# Shaping a minibinder for an SMP domain-containing protein

The target is an SMP domain-containing protein from the Pentapetalae, a group of flowering plants. Its binding site combines helical surfaces with neighboring loops and presents both nonpolar and charged side chains.

Target sequence: MSQEQPQRPQANQFPEATENHASDPGLVLDKNAITIGEALETSALTRAGDKPLDQSDAAAIQAAEMRATGKNQTEPGGLGAMAQSAATRNTRTMPLQKTTLADVVSGAREKLGADKAVTREDAERVIGAELRNKDDMKTTPGGVAGSMAAAATLNQKTKSG

The starting binder has 75 residues and three helices: MTEEEREMEILAILLTMFIILGLVGIRKREERGEKVNRKEDIKEIKRKADEFFDFPELEGEIKELIMERLRALLQ

Predicted starting complex, target first:
């Protein structure tokens, strides 16, 4: 009584649901959509990028990373951790030696563990994180929150309303 | 807020959108199979953004570029 019928499986089965990079919702996503990595890289190229990275920037970057990865915590050694370390170090660093926003978020596409299209909710989470660490309760034009907001707006306009 | 401050904030938003669309444009060229020197293309985006910031009278030109790029993305 041995099993001798090894080949009769129907080849009509779907791929596994656990393959996230191949069957991620992003696979169906409009490839013109702006990603969180691109929004972060944008803040490196504005005037905000030339300024010393502060705690509000670090909070915004951590929020963006968590939205990009879908995790509830920052990655060890990831972009958010780098930003937090830089912000802390900057509090005791001479002005011309401070790490800038651009120093951290340049190449963000490569520094994120995962990426996705910017949504309105992503931008709102990042704006909230930046504002909670700002004395004047204003986002920085062209900064992390501003770049996320602009990306979300552009993504909304490129989708048929 | 003064009118000058408002105009500078609008310019910053336009420049942010210009930069975003430039980065997306690099990615689209890569997706079409073009050989892309990403670092040089990013330098050019930055150089142009700085030019628009230094010469705000070119705001009409940047608005036109943004709208042209948005139209391209919708197709």
């Amino acid at each position: 009584m041995s099993q001798e019928q090894p080949q009769r499986p129907q080849a009509n089965q779907f791929p596994e649901a656990t393959e996230n990079h191949a069957s991620d919702p992003g696979l169906v996503l409009d490839k013109n959509a702006i990603t969180i990595g691109e929004a972060l890289e944008t803040s490196a190229l504005t005037r905000a990028g030339d300024k010393p990275l502060d705690q509000s920037d670090a909070a915004a970057i951590q929020a963006a990373e968590m939205r990009a990865t879908g995790k509830n915590q920052t990655e060890p050694g990831g972009l958010g951790a780098m930003a937090q370390s830089a912000a802390t170090r900057n509090t005791r660093t001479m002005p011309l030696q401070k790490t800038t926003l651009a120093d951290v978020v340049s190449g963000a596409r490569e520094k994120l563990g995962a990426d996705k299209a910017v949504t309105r909710e992503d931008a709102e989470r990042v704006i909230g994180a930046e504002l909670r660490n700002k004395d004047d309760m204003k986002t920085t034009p062209g900064g992390v929150a501003g770049s996320m907001a602009a990306a979300a707006t552009l993504n909304q306009k490129t989708k048929s309303g | 807020m003064t009118e000058e401050e408002r105009e500078m904030e609008i310019l910053a938003i336009l420049l942010t959108m210009f930069i975003i669309l430039g980065l997306v444009g690099i990615r689209k060229r890569e997706e079409r199979g073009e050989k892309v020197n990403r670092k040089e293309d990013i330098k050019e985006i930055k150089r142009k953004a700085d030019e628009f910031f230094d010469f705000p009278e070119l705001e009409g030109e940047i608005k036109e570029l943004i709208m042209e790029r948005l139209r391209a993305l919708l197709q």

All structures and outcomes here are computed by comparing predicted interfaces, and none is measured. Each round mutates the binder and compares the result with the running best.

## Round 1: I20->A and L74->Q

Problem: Binder I20, in helix 1, touches target I34, T42, A150, A151 and L154, while L74, in helix 3, meets target T158. What do alanine and glutamine do here?

Solution: The variant is predicted to bind better and becomes the running best. The binder repositions, with A20 against target I34 and T42. Q74 keeps target T158 and hydrogen-bonds to the K157 backbone. Either reduced bulk or the new bond could be responsible.

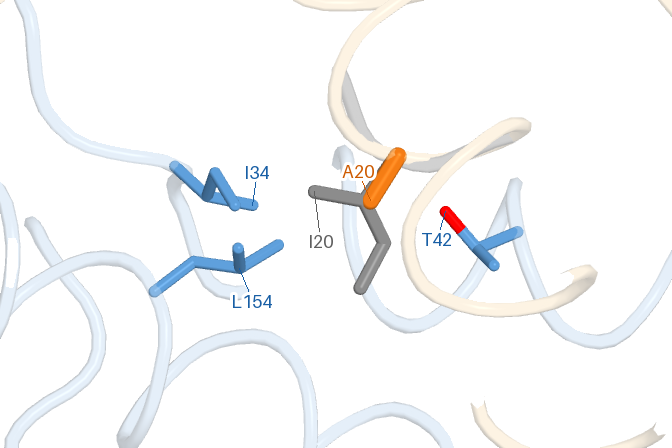
I20->A near target I34, T42 and L154, with the old binder overlaid on the new pose (old side chain gray, new orange, target blue). In every panel, a dashed line is a polar contact in that particular model; a bond that most other predictions lack is treated as absent in the text.

## Round 2: E40->A and F53->N

Problem: In helix 2, E40 has no lasting target contact and F53 leans on target R47. What happens with smaller side chains?

Solution: Predicted binding is about unchanged, so the running best stays. A40 remains uninvolved and N53 still meets target R47, suggesting that an aromatic ring is optional.

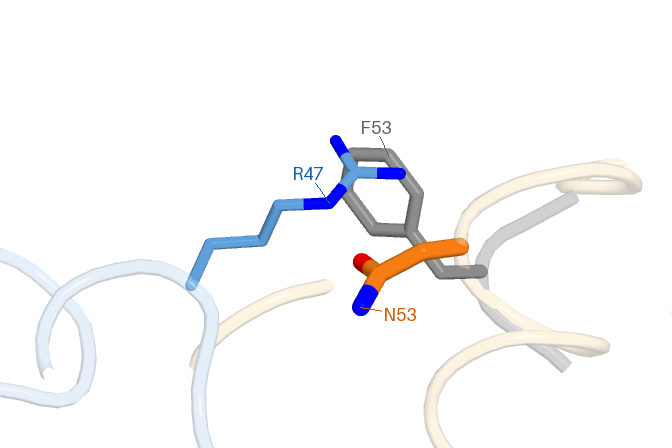
F53->N beside target R47.

## Round 3: L23->M and I42->T

Problem: Binder L23, in helix 1, touches target E38, E41, T42 and L45, and binder I42, in helix 2, also meets that leucine. How do methionine and threonine compare?

Solution: They score level with the running best and are not kept. M23 retains target E38 and E41, while binder T42 only grazes target L45. A new salt bridge from binder K46 to target D50 may offset the lost packing.

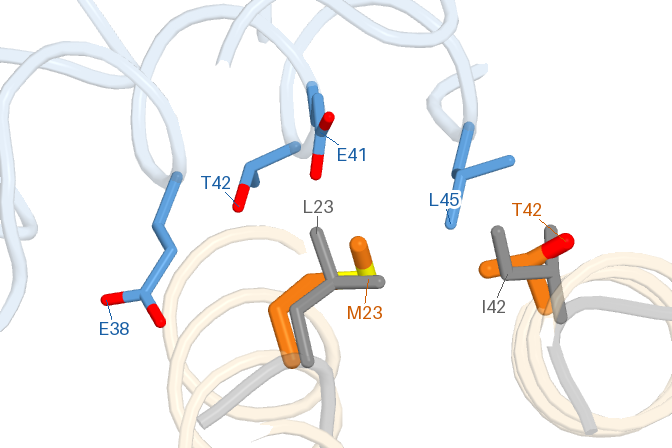
L23->M and I42->T near target E38, E41, T42 and L45.

## Round 4: I19->K and V24->A

Problem: In helix 1, I19 rests against target T42, L45 and T46, and V24 against target I34. What follows from lysine and alanine?

Solution: The pair is predicted to bind far worse. K19 keeps only target L45, hydrogen-bonding to its backbone, and A24 skims target I34 and E38. Binder D50 loses its salt bridge to target R47. A charge may be a poor substitute for isoleucine's nonpolar surface.

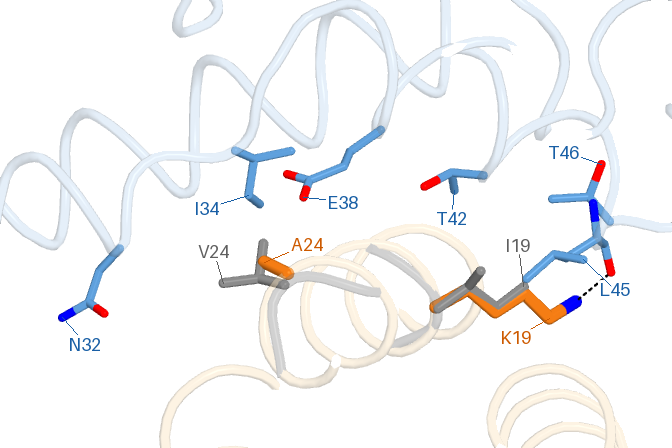
I19->K and V24->A near target I34, E38, T42, L45 and T46.

## Round 5: L23->Y and I42->S

Problem: Binder L23 and I42 share target L45. How does a larger residue at 23 combine with a smaller one at 42?

Solution: Predicted binding is much weaker. Y23 keeps leucine's partners, but S42 hardly reaches target L45, and the bridge from binder D50 to target R47 disappears. The ring may displace neighbors, or serine may cover too little.

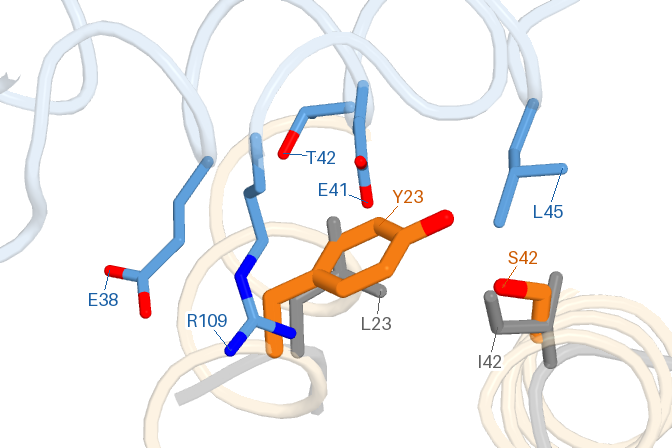
L23->Y and I42->S near target E38, E41, T42 and L45.

## Round 6: L21->E and E30->L

Problem: In helix 1, L21 touches target L154 and E30 forms a salt bridge with target R109. What if they trade side chains?

Solution: The swap is expected to hurt greatly. E21 puts a charge against nonpolar target L154, and L30 cannot form the bridge. Both probably mismatch their partners.

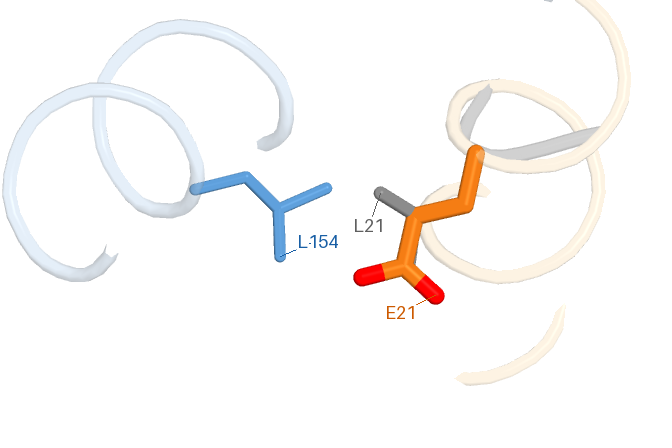
L21->E beside target L154.

## Round 7: L23->K and L70->F

Problem: Binder L23 lies against the target helix spanning E38 to L45, and L70, in helix 3, meets target L154. How do lysine and phenylalanine fare?

Solution: They score far below the running best. No reliable pose emerges, so contacts cannot explain the result.

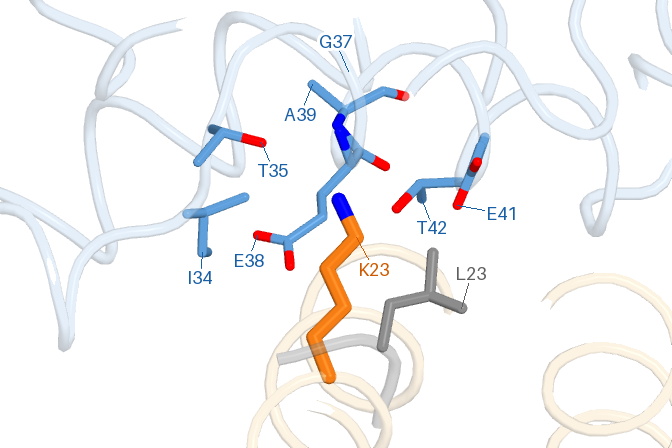
L23->K overlaid on the earlier design's pose, near target E38, E41 and T42.

## Round 8: V24->I and F53->P

Problem: Binder V24 touches target I34, and binder F53 touches target R47. What do isoleucine and proline change?

Solution: The variant is predicted to bind much worse. I24 keeps its partner, but the binder moves and P53 lets go of target R47, as do the salt bridges from binder D50 and D54. Proline, lacking a backbone NH, may distort helix 2.

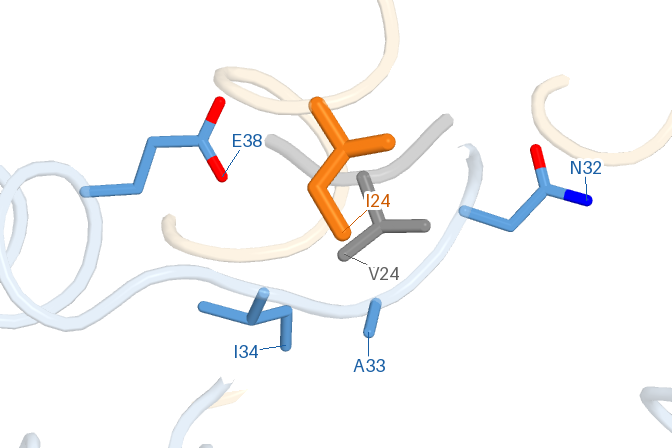
V24->I near target N32, A33, I34 and E38.

## Round 9: R27->D and Q75->M

Problem: R27, in helix 1, forms a salt bridge with target E38 and hydrogen-bonds to the backbone of target K31 and A33. Terminal Q75 has no regular partner. What do aspartate and methionine bring?

Solution: Predicted binding is far weaker. In an altered pose, D27 pairs with target R109 but faces like-charged E38, and M75 touches target K157. These gains probably cannot replace arginine's network.

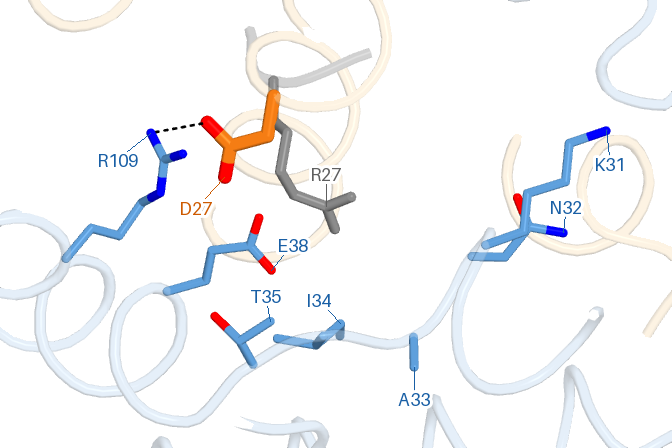
R27->D near target K31, A33, E38 and R109.

## Round 10: R32->Q and L70->W

Problem: R32, in helix 1, makes no consistent target contact, whereas binder L70 meets target L154. What is the effect of glutamine and tryptophan?

Solution: This is expected to hurt. Q32 stays free, and W70 touches target T158 instead of L154, perhaps because the ring is too large for leucine's place.

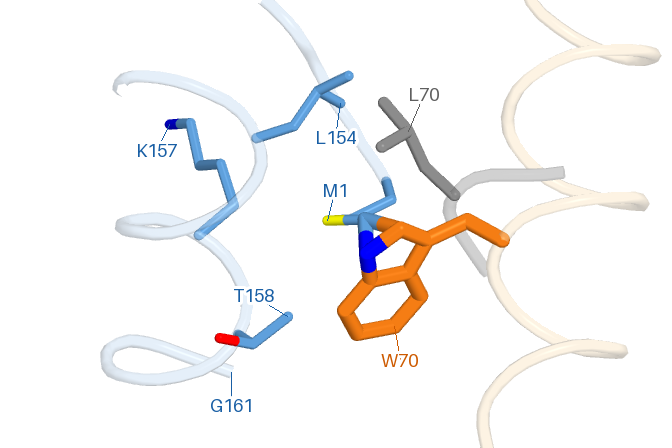
L70->W near target L154, K157 and T158.

## Round 11: F53->P and E68->D

Problem: Binder F53 contacts target R47, while E68, in helix 3, has no stable partner. How does proline behave alongside aspartate?

Solution: The variant scores below the running best. D68 remains free, and target R47 again loses binder residue 53 and the bridges from binder D50 and D54. The repetition implicates proline.

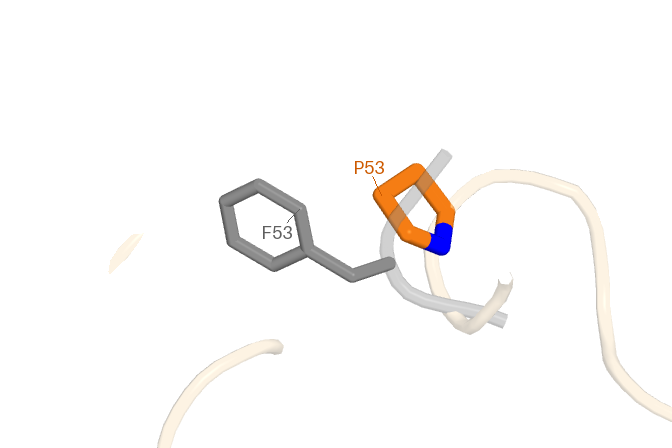
F53->P with the old binder overlaid on the new pose, and no target residue close enough to draw.

## Round 12: A20->W and R27->W

Problem: Binder A20 sits against target I34 and T42, and binder R27 bonds to target K31, A33 and E38. What do two tryptophans do?

Solution: They are predicted to bind far worse, with no trustworthy pose. Crowding at 20 or the lost charge at 27 could contribute, but both are conjecture.

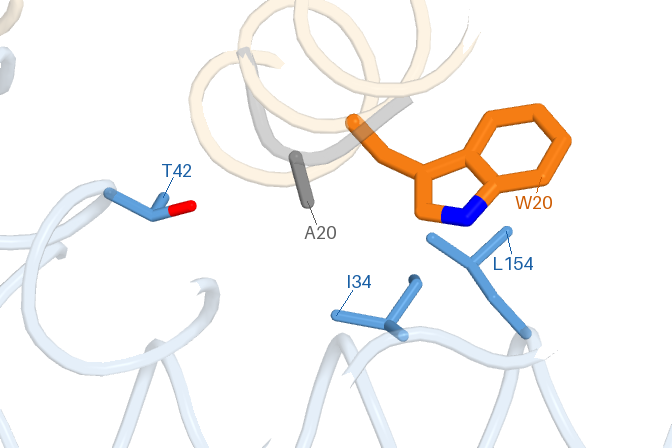
A20->W overlaid on the earlier design's pose, near target I34, T42 and L154.

## Round 13: I19->L and L70->S

Problem: Binder I19 covers target T42, L45 and T46, and binder L70 meets target L154. How do leucine and serine compare?

Solution: The pair is expected to hurt badly. The binder resettles, L19 loses target T42, S70 finds no partner, and the bridges to target R47 vanish. Branching may matter at 19, or nonpolar reach at 70.

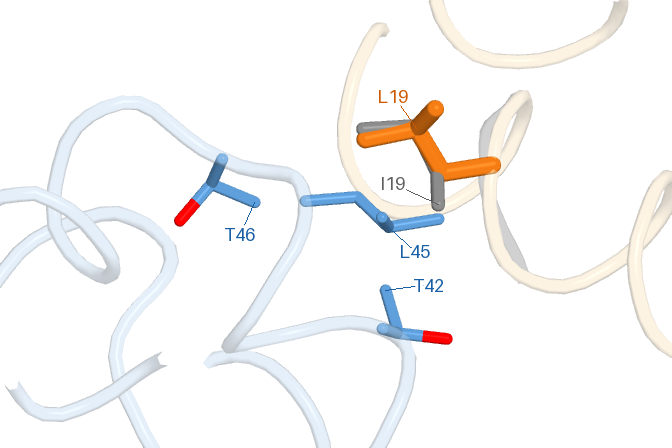
I19->L near target T42, L45 and T46, with the old binder overlaid on the new pose.

## Round 14: A12->G and E68->L

Problem: A12, in helix 1, just brushes target P141, and binder E68 lacks a target partner. What follows from glycine and leucine?

Solution: Predicted binding is about the same, and the running best stands. Neither new residue engages the target, so little seems to be gained or lost.

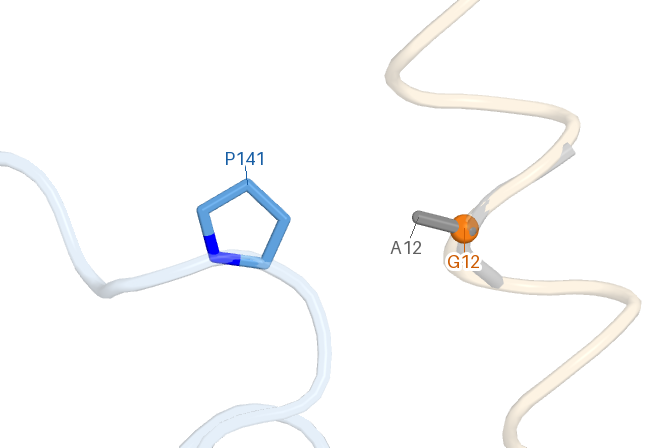
A12->G near target P141.

## Round 15: I19->Y and F53->L

Problem: Binder I19 touches target T42, L45 and T46, and binder F53 touches target R47. What if 19 gains a ring and 53 loses one?

Solution: The variant scores far below the running best. The binder shifts, Y19 misses target T42, and L53 leaves target R47, although helix 3 gains contacts. Every replacement at 19 has lost target T42, hinting that isoleucine's shape matters.

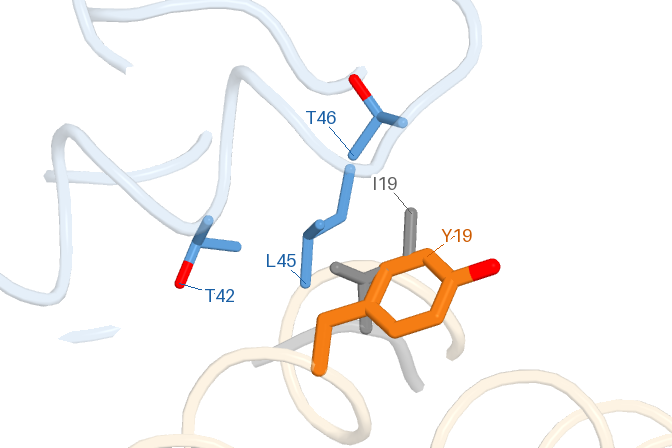
I19->Y near target T42, L45 and T46.

## Round 16: R38->E and Q74->L

Problem: R38, in helix 2, pairs with target E41 but lies near like-charged target R109. Binder Q74 touches target T158 and bonds to the K157 backbone. What do glutamate and leucine do?

Solution: Predicted binding is much weaker. Binder E38 pairs with target R109 but approaches acidic target E110, and binder E30 loses its bridge to R109. L74 keeps target T158 without the hydrogen bond. Either mutation could explain the decline.

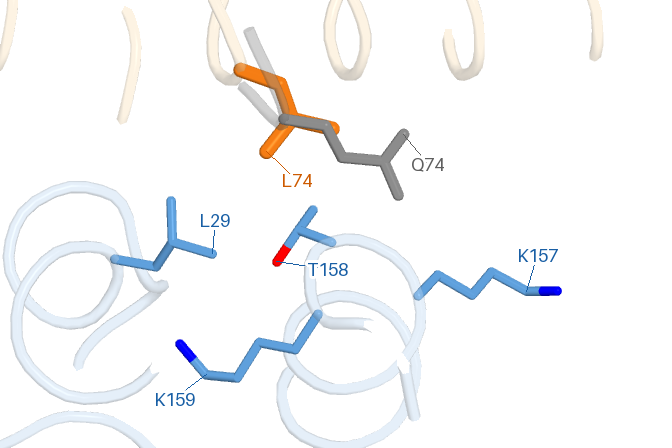
Q74->L near target K157 and T158.

## Round 17: L15->I and V24->A

Problem: In helix 1, L15 has no persistent target contact and V24 meets target I34. How do isoleucine and alanine fare?

Solution: The variant is predicted to bind better and becomes the running best. I15 remains uninvolved and A24 only grazes target I34 and E38, so the contacts do not explain the gain. Round 4 also carried V24->A, which points to I19->K as the likelier liability there.

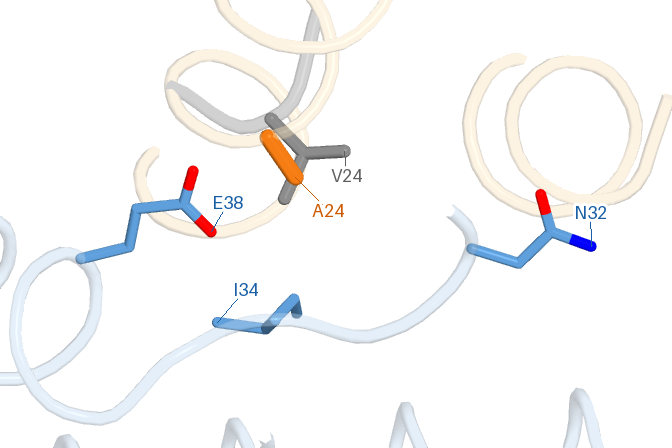
V24->A near target N32, I34 and E38.

## Round 18: A12->E and G60->P

Problem: Binder A12 lightly contacts target P141, and G60, in helix 3, has no target partner. What do glutamate and proline contribute?

Solution: They are expected to hurt. E12 touches target P141 and bridges to R47, while binder D50 and D54 lose their bridges to that arginine. E12 may compete with them, or P60, still without a partner, may strain its helix.

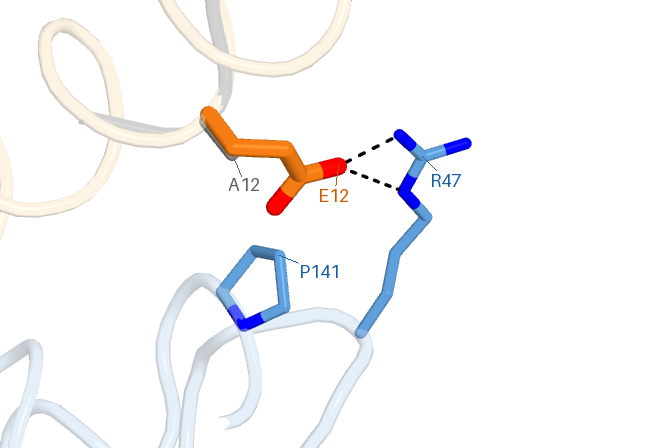
A12->E near target R47 and P141.

## What the target wants

The overall best comes from round 17 and carries L15->I, I20->A, V24->A and L74->Q. It is predicted to bind better than the start, with a confidently modelled interface.

Final sequence: MTEEEREMEILAILITMFIALGLAGIRKREERGEKVNRKEDIKEIKRKADEFFDFPELEGEIKELIMERLRALQQ

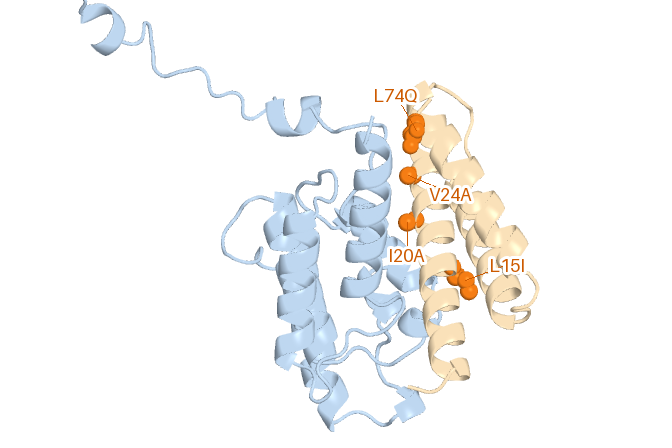
The final complex, with the target pale blue, the binder pale orange and side chains that differ from the start as orange spheres.

Because mutations came in pairs, individual preferences are inferences. The predictions favor a nonpolar face on binder helix 1: isoleucine at 19 against target T42, L45 and T46, leucine at 21 against target L154, and leucine or perhaps methionine at 23. They favor small alanines at 20 and 24, near target I34. Binder I42 adds cover for target L45, while binder L70 and Q74 meet target K157 and T158.

Around this core, they favor complementary charges: binder R27 with target E38, binder R38 with target E41, binder E30 with target R109, and binder D50 and D54 with target R47. They disfavor charges at binder positions 19, 21 and 23, large rings at 19, 20, 23 and 70, proline at 53, and charge reversals at 27 and 38.